Biochemist: The target is the tRNA (N6-threonylcarbamoyladenosine(37)-N6)-methyltransferase TrmO from Alphaproteobacteria: MAHPDDPLRPGELRLSPDPGSRNDATLAFIGRIRSAWSPEDCPKNIAEARARATPARLEIDAPYRPALTGLAPGDALILLYWTGRARRDLAIQSPRHKPAPTGTFALRSPARPNPIALGVVRLLSVDQATGLLGIDATDAFDGTPLLDIKPFLPGVDIPPG

The starting antibody Fv has heavy (HC) and light (LC) chains, each numbered sequentially: VH: EVQLVESGGGLVQPGGSLRLSCAASGYTFGLNSANWVRQAPGKGLEWVGRILMEIDMIQYSGKFKGRFTISADTSKNTAYLQMNSLRAEDTAVYYCARYEIGYPFSLDVWGQGTLVTVSS VL: DIQMTQSPSSLSASVGDRVTITCRSSQSLISVNGQNRLEWYQQKPGKAPKLLIYKASNLQSGVPSRFSGSGSGTDFTLTISSLQPEDFATYYCFQSFSDPNTFGQGTKVEIK

In silico complex, binder last:
Amino acid sequence: MAHPDDPLRPGELRLSPDPGSRNDATLAFIGRIRSAWSPEDCPKNIAEARARATPARLEIDAPYRPALTGLAPGDALILLYWTGRARRDLAIQSPRHKPAPTGTFALRSPARPNPIALGVVRLLSVDQATGLLGIDATDAFDGTPLLDIKPFLPGVDIPPG
Amino acid sequence: EVQLVESGGGLVQPGGSLRLSCAASGYTFGLNSANWVRQAPGKGLEWVGRILMEIDMIQYSGKFKGRFTISADTSKNTAYLQMNSLRAEDTAVYYCARYEIGYPFSLDVWGQGTLVTVSS
Amino acid sequence: DIQMTQSPSSLSASVGDRVTITCRSSQSLISVNGQNRLEWYQQKPGKAPKLLIYKASNLQSGVPSRFSGSGSGTDFTLTISSLQPEDFATYYCFQSFSDPNTFGQGTKVEIK
């Protein structure tokens, strides 16, 4: 895990001031992801997680449970979740597996100004009264804060061509 | 060959209990749910509930209010329906069906059913 | 709970006839992804139900092309274009949109 006190690797560019110190807006976490994953054992992305066939759950906090109305098993959903353990102050990164420094917005790294992760999942089950949702896969650690749920709309979310 | 086999049906007195089993062979449930559906003699189909056994998520028709409990043993690839406080109107053939969440999003595999008769 | 109402409750028909069965739900079955969560099942006496149609209009693999489904939202139709001897059965619609999932009451198709 890259830490803000770690020295820069060759070609990296630090943002100043640190985006993590800014107060442009506030978030309200709506719940959390429950998964089998920990920092020591986690798939690198949701495609790898799906290949492991290990389903996960969402726990939605009570005030937001009415917002689940209309969701049903079989739905495809966009999840936005908070991966705030990594540093937030790199504009250009030098990942060890990449041949050259790369802009953060050309990467899916959790190390980014706003550590918002995106996963597209299949909804397996819904219990609106308890706020429990079953999902087909996640790449998130157990307890990862959930920011938002949106329907996946192929005609909107997939660019033409 | 993918098969679901129900067992555990029989004759029971009102107020009694039975446990039904649904064993899958030729595949594992995985992300798909095991569903219980019943049919009283001469009547239509009625959804009872389901379990996603890998994450132990269970849903019930409200009609069965605490009398029926769905569970599973993932190591045996088997779902269960525990029926308590049985009444005459619970007399039915009980089917197990899987809901395929990938494709085609339906109850695509059904067992043969097991008959439960509640009679004094 | 979503109520599913089939019409007719029973019908008599001859081999070769076109048969239509309707299913009406008490609320829309269109998912957030734009898919109708409506299925049709066939059941012969003493047998388990068999899937015919999913997502209102998609024919399940292995089901003869004389079966078709149509409709959207709250109104759905199962059509058998030319009834065959093996099609005499009871047909059920089923909503998988909301818990508790519910079946229609069934439509018995009998030989005339």

Structural biologist: All structures and binding effects here are computed, not measured.

Biochemist: What does the first trial, HC L31F with LC V32E, do?

Structural biologist: Predicted affinity decreases sharply. Originally, HC L31 rests against target P55, L124 and D136, and LC V32 against target L71, D75 and P151. The variant cannot be placed reliably; glutamate may be repelled by target D75.

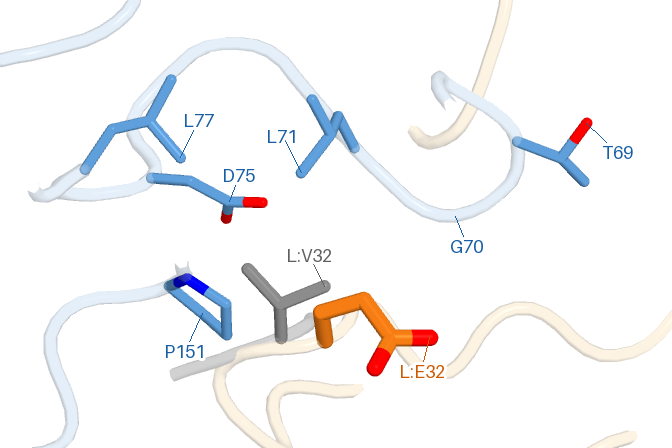
LC V32E near target L71, D75 and P151, with the old side chain gray, the new one orange and target residues blue. Only one of the repeated predictions is pictured each time, with dashes for its possible hydrogen bonds; the description keeps to bonds found in a majority of the models.

Biochemist: And HC L52I and I101G with LC S31D?

Structural biologist: Predicted affinity is far lower than at the start, and the binding geometry is uncertain. Glycine removes a side chain touching target P73, G74 and L124, while aspartate brings negative charge near target D75. Either could hurt.

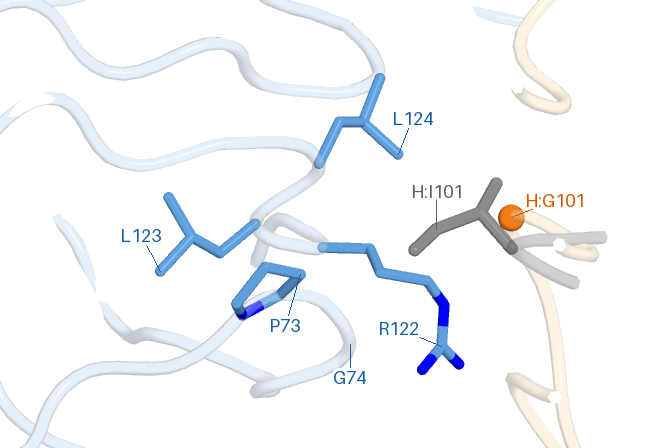
HC I101G beside target P73, G74 and L124.

Biochemist: What about LC N33Q and D99V?

Structural biologist: Predicted affinity increases, and both replacements carry forward. The longer glutamine keeps asparagine's hydrogen bonds to the target backbone at A76 and F152 and adds packing against D75. Valine gives up a marginal contact with target V126, while LC F97 now meets target G70 and A72. Neither replacement can be credited separately.

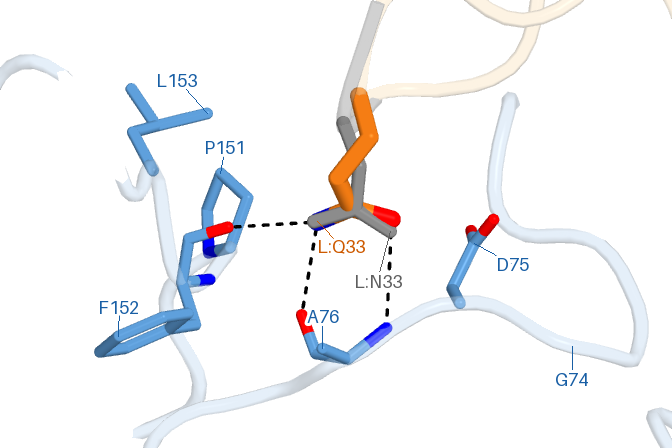
LC N33Q beside target D75, A76 and F152.

Biochemist: From there, HC L31E with LC R37Y?

Structural biologist: That is much less likely to bind, by the model. LC R37 hydrogen-bonds to the backbone of target P73, which tyrosine may not manage, and glutamate could repel target D136. No dependable structure supports either guess.

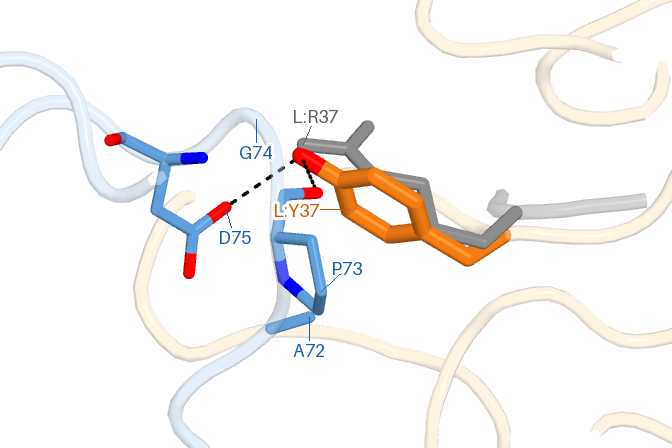
LC R37Y near target P73, G74 and D75.

Biochemist: How about HC F105Y with LC S96I and F97Y?

Structural biologist: Predicted affinity is lower. The replaced LC positions keep their contacts, but HC 105 loses target R122 and HC I101 loses target P73. The added hydroxyl may unsettle that HC loop.

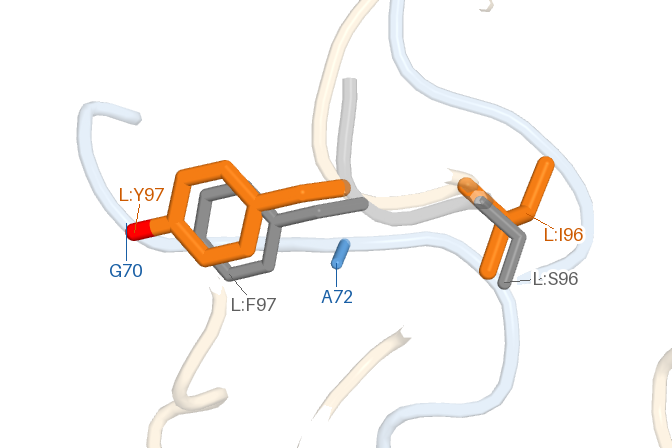
LC F97Y and S96I with target G70 and A72.

Biochemist: And HC F105Q with LC S31Y?

Structural biologist: Predicted affinity decreases greatly, with no reliable complex. Glutamine removes the ring lying against target G74 and R122, and tyrosine may crowd the spot where serine grazes target D75.

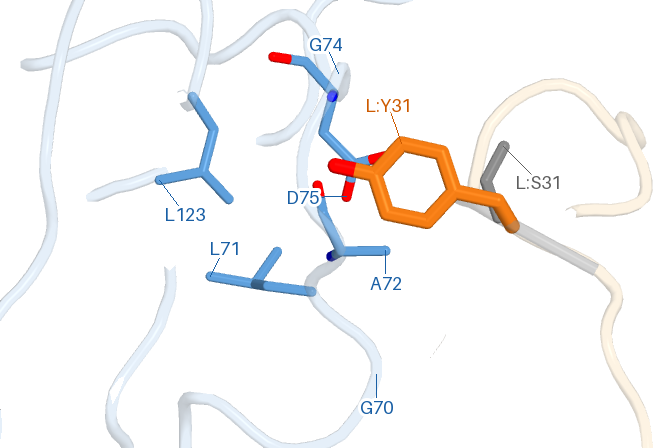
LC S31Y, laid onto the earlier design's pose, near target A72, G74 and D75.

Biochemist: What happens with HC I55V and LC F97H?

Structural biologist: By the model, it is less likely to bind. Valine still touches target P55, A56 and R57, but its backbone no longer hydrogen-bonds to R57. The smaller, more polar histidine keeps target A72 and loses G70.

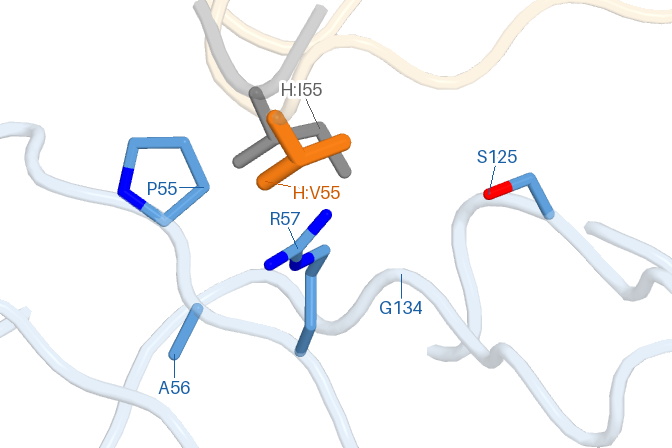
HC I55V beside target P55, A56 and R57.

Biochemist: And HC E54R with I55V?

Structural biologist: Predicted affinity is higher, making this the best design so far. Where glutamate only touches target P55, arginine reaches target A53, L124 and D136 and hydrogen-bonds to the backbone of T54 and D136. Its length and positive charge plausibly suit that acidic neighbor.

Valine shifts onto target L124 and G134, keeping the backbone bond to R57, while HC L31 loses its contacts. Since HC I55V also appears in the previous trial, its effect may depend on its partner.

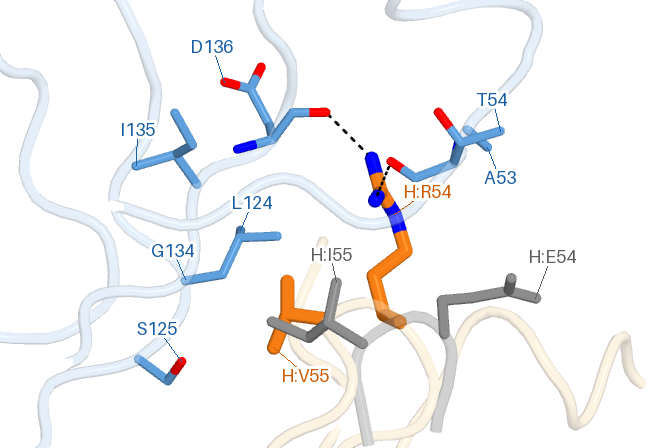
HC E54R and I55V among target A53, T54, L124, G134 and D136.

Biochemist: Next, HC V55I and Y99H with LC S31Y?

Structural biologist: Predicted affinity is much lower, and the variant has no trustworthy placement. In the best design so far, LC S31 hydrogen-bonds to target D75. Tyrosine again may be too bulky there, though the HC replacements could contribute.

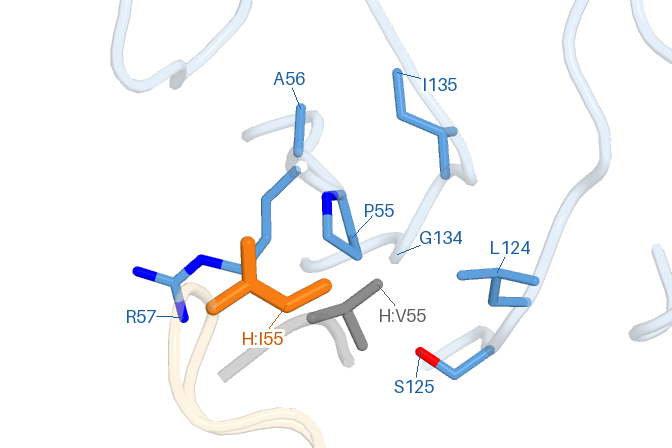
HC V55I near target R57, L124 and G134.

Biochemist: What about LC V32Q and F97H?

Structural biologist: Predicted affinity decreases steeply. Glutamine trades valine's packing against target L71, D75 and P151 for a backbone-to-backbone hydrogen bond with G70. Histidine keeps the ring's contacts, so the lost valine packing seems the likelier cause.

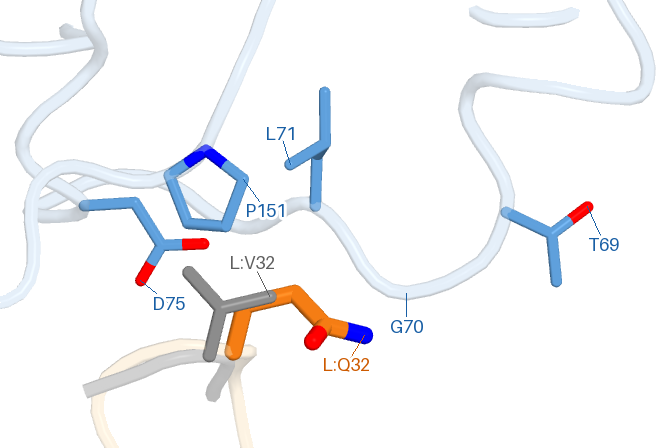
LC V32Q near target G70, L71, D75 and P151.

Biochemist: And HC G30K, L52T and P104A?

Structural biologist: This is more likely to bind, by the model, and all three are kept. HC 30 and 104 make no stable target contact before or after. Threonine touches target S125 less than leucine does, perhaps making room for HC Q59, which gains a hydrogen bond to it. Otherwise the contacts explain little.

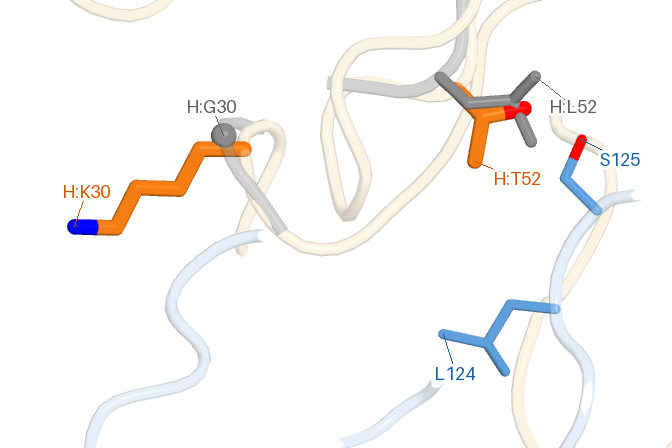
HC L52T and G30K with target L124 and S125.

Biochemist: How does HC I58P with LC V99F fare?

Structural biologist: Predicted affinity decreases. Phenylalanine gains contact with target P73, but HC V55 loses target L124, and HC D56 loses target P55 and its salt bridge to target R57. Proline's constrained backbone may distort that loop.

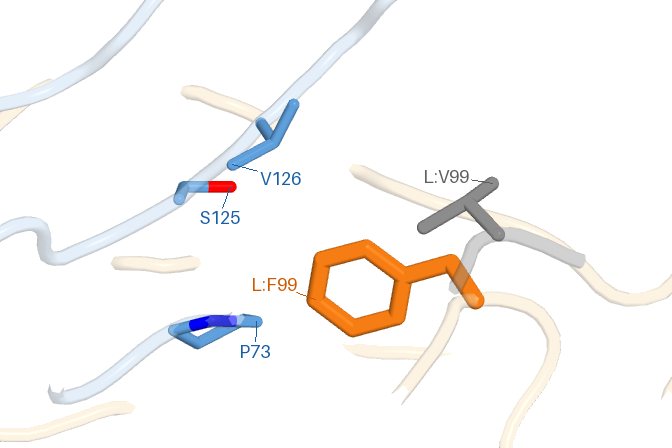
LC V99F near target P73, S125 and V126.

Biochemist: And HC D56N with LC S31I and V32I?

Structural biologist: The model makes it far less likely to bind. Neutral asparagine has a backbone hydrogen bond to target R57 in place of the salt bridge. LC I31 swaps serine's hydrogen bond to target D75 for packing, and LC I32 gains a backbone bond to D75 but loses target L71. HC V55, HC Q59 and LC Q33 also lose hydrogen bonds, suggesting a wider shift.

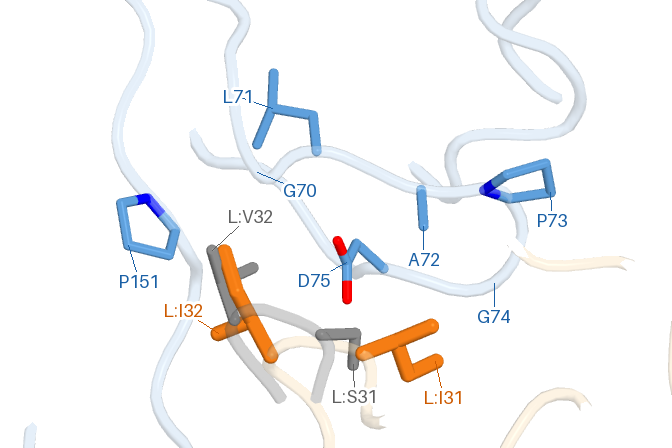
LC S31I and V32I near target L71, A72, D75 and P151.

Biochemist: What about HC Y99S with LC F97L?

Structural biologist: Predicted affinity is far lower. Serine loses a faint contact with target P73, and leucine reaches target A72 but not G70. HC D56 and M57 also let go of target R57, so the aromatic rings may help orient the whole binder.

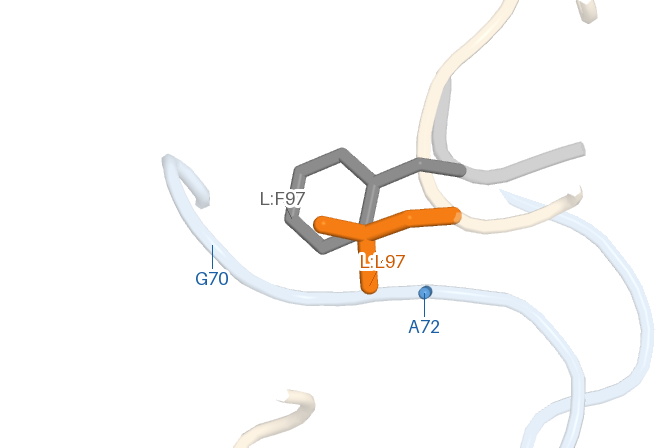
LC F97L beside target G70 and A72.

Biochemist: And HC I101A and F105A with LC Q33F?

Structural biologist: There is a large decrease in predicted affinity, and no credible arrangement emerges. The alanines strip away hydrophobic bulk that covers target L124, and phenylalanine lacks the amide for bonding to the backbone of target A76 and F152.

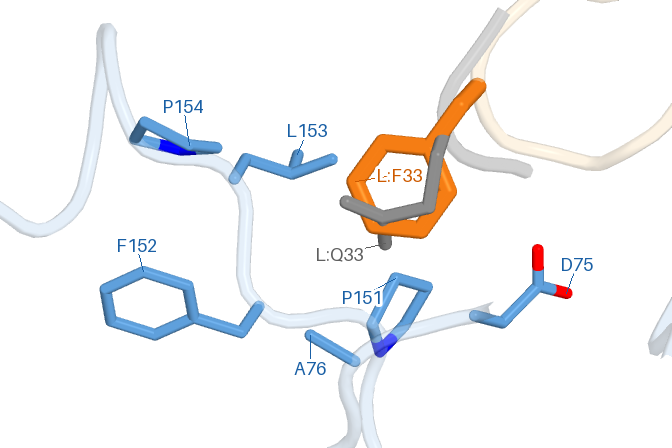
LC Q33F near target D75, A76 and F152.

Biochemist: How about HC Y99L and I101L with LC S31G?

Structural biologist: Predicted affinity is essentially unchanged, so the best design so far stays. Contacts with target P73 and L124 fade, and the serine hydrogen bond to target D75 disappears. Small size may matter more than that bond at LC 31.

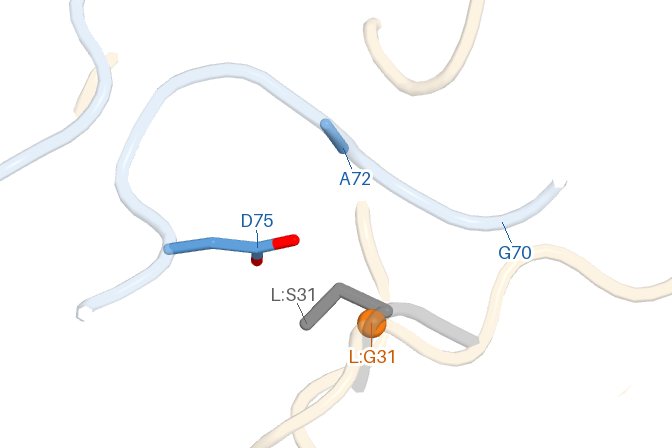
LC S31G near target G70, A72 and D75.

Biochemist: And HC T52I and V55I with LC R37L?

Structural biologist: Predicted affinity is lower. HC 52 still only brushes target S125, while HC I55 keeps its packing but loses the backbone bond to target R57. Leucine touches target A72 but cannot supply arginine's hydrogen bond to P73.

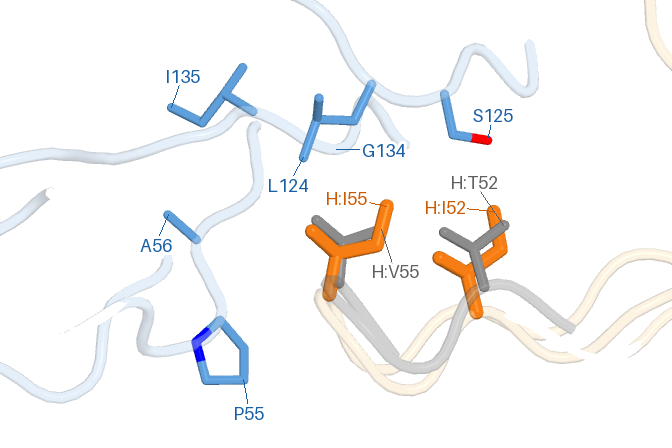
HC V55I and T52I near target L124, S125 and G134.

Biochemist: Which design is best overall?

Structural biologist: The one carrying HC G30K, L52T, E54R, I55V and P104A with LC N33Q and D99V. Its predicted affinity is far higher than the start's, with a confidently modelled interface: VH: EVQLVESGGGLVQPGGSLRLSCAASGYTFKLNSANWVRQAPGKGLEWVGRITMRVDMIQYSGKFKGRFTISADTSKNTAYLQMNSLRAEDTAVYYCARYEIGYAFSLDVWGQGTLVTVSS VL: DIQMTQSPSSLSASVGDRVTITCRSSQSLISVQGQNRLEWYQQKPGKAPKLLIYKASNLQSGVPSRFSGSGSGTDFTLTISSLQPEDFATYYCFQSFSVPNTFGQGTKVEIK

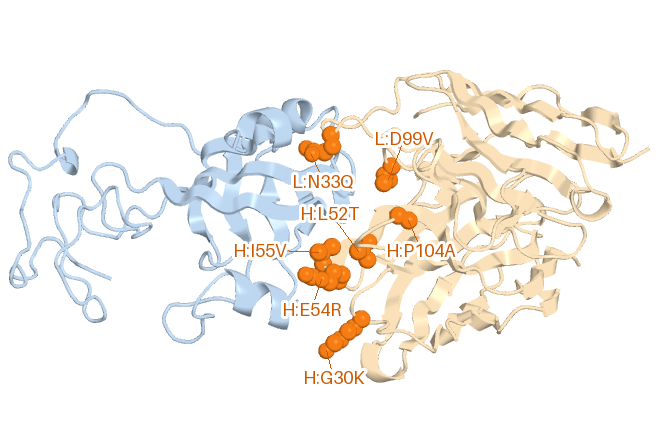
The final complex, with the target pale blue, the binder pale orange and side chains that differ from the start as orange spheres.

Biochemist: So what does this target want from a binder?

Structural biologist: The predictions favor hydrogen bonds to its backbone alongside compact hydrophobic packing. On HC, that means a long, positive R54 reaching target A53 and D136, a small branched V55 against target L124 and G134, and an acidic D56 paired with target R57. HC M57 packs around target S125, where Q59 hydrogen-bonds, and hydrophobic HC I101 and F105 cover target L124.

On LC, they favor a small residue at 31, valine at 32 against target L71 and P151, glutamine at 33 bonding to target A76 and F152, arginine at 37 bonding to target P73, and phenylalanine at 97 over target G70 and A72.

They disfavor bulk or negative charge at LC 31 and 32, proline at HC 58, and stripping the large hydrophobic side chains at HC 101 and 105. Every trial combines replacements, so these single-position preferences remain inferences.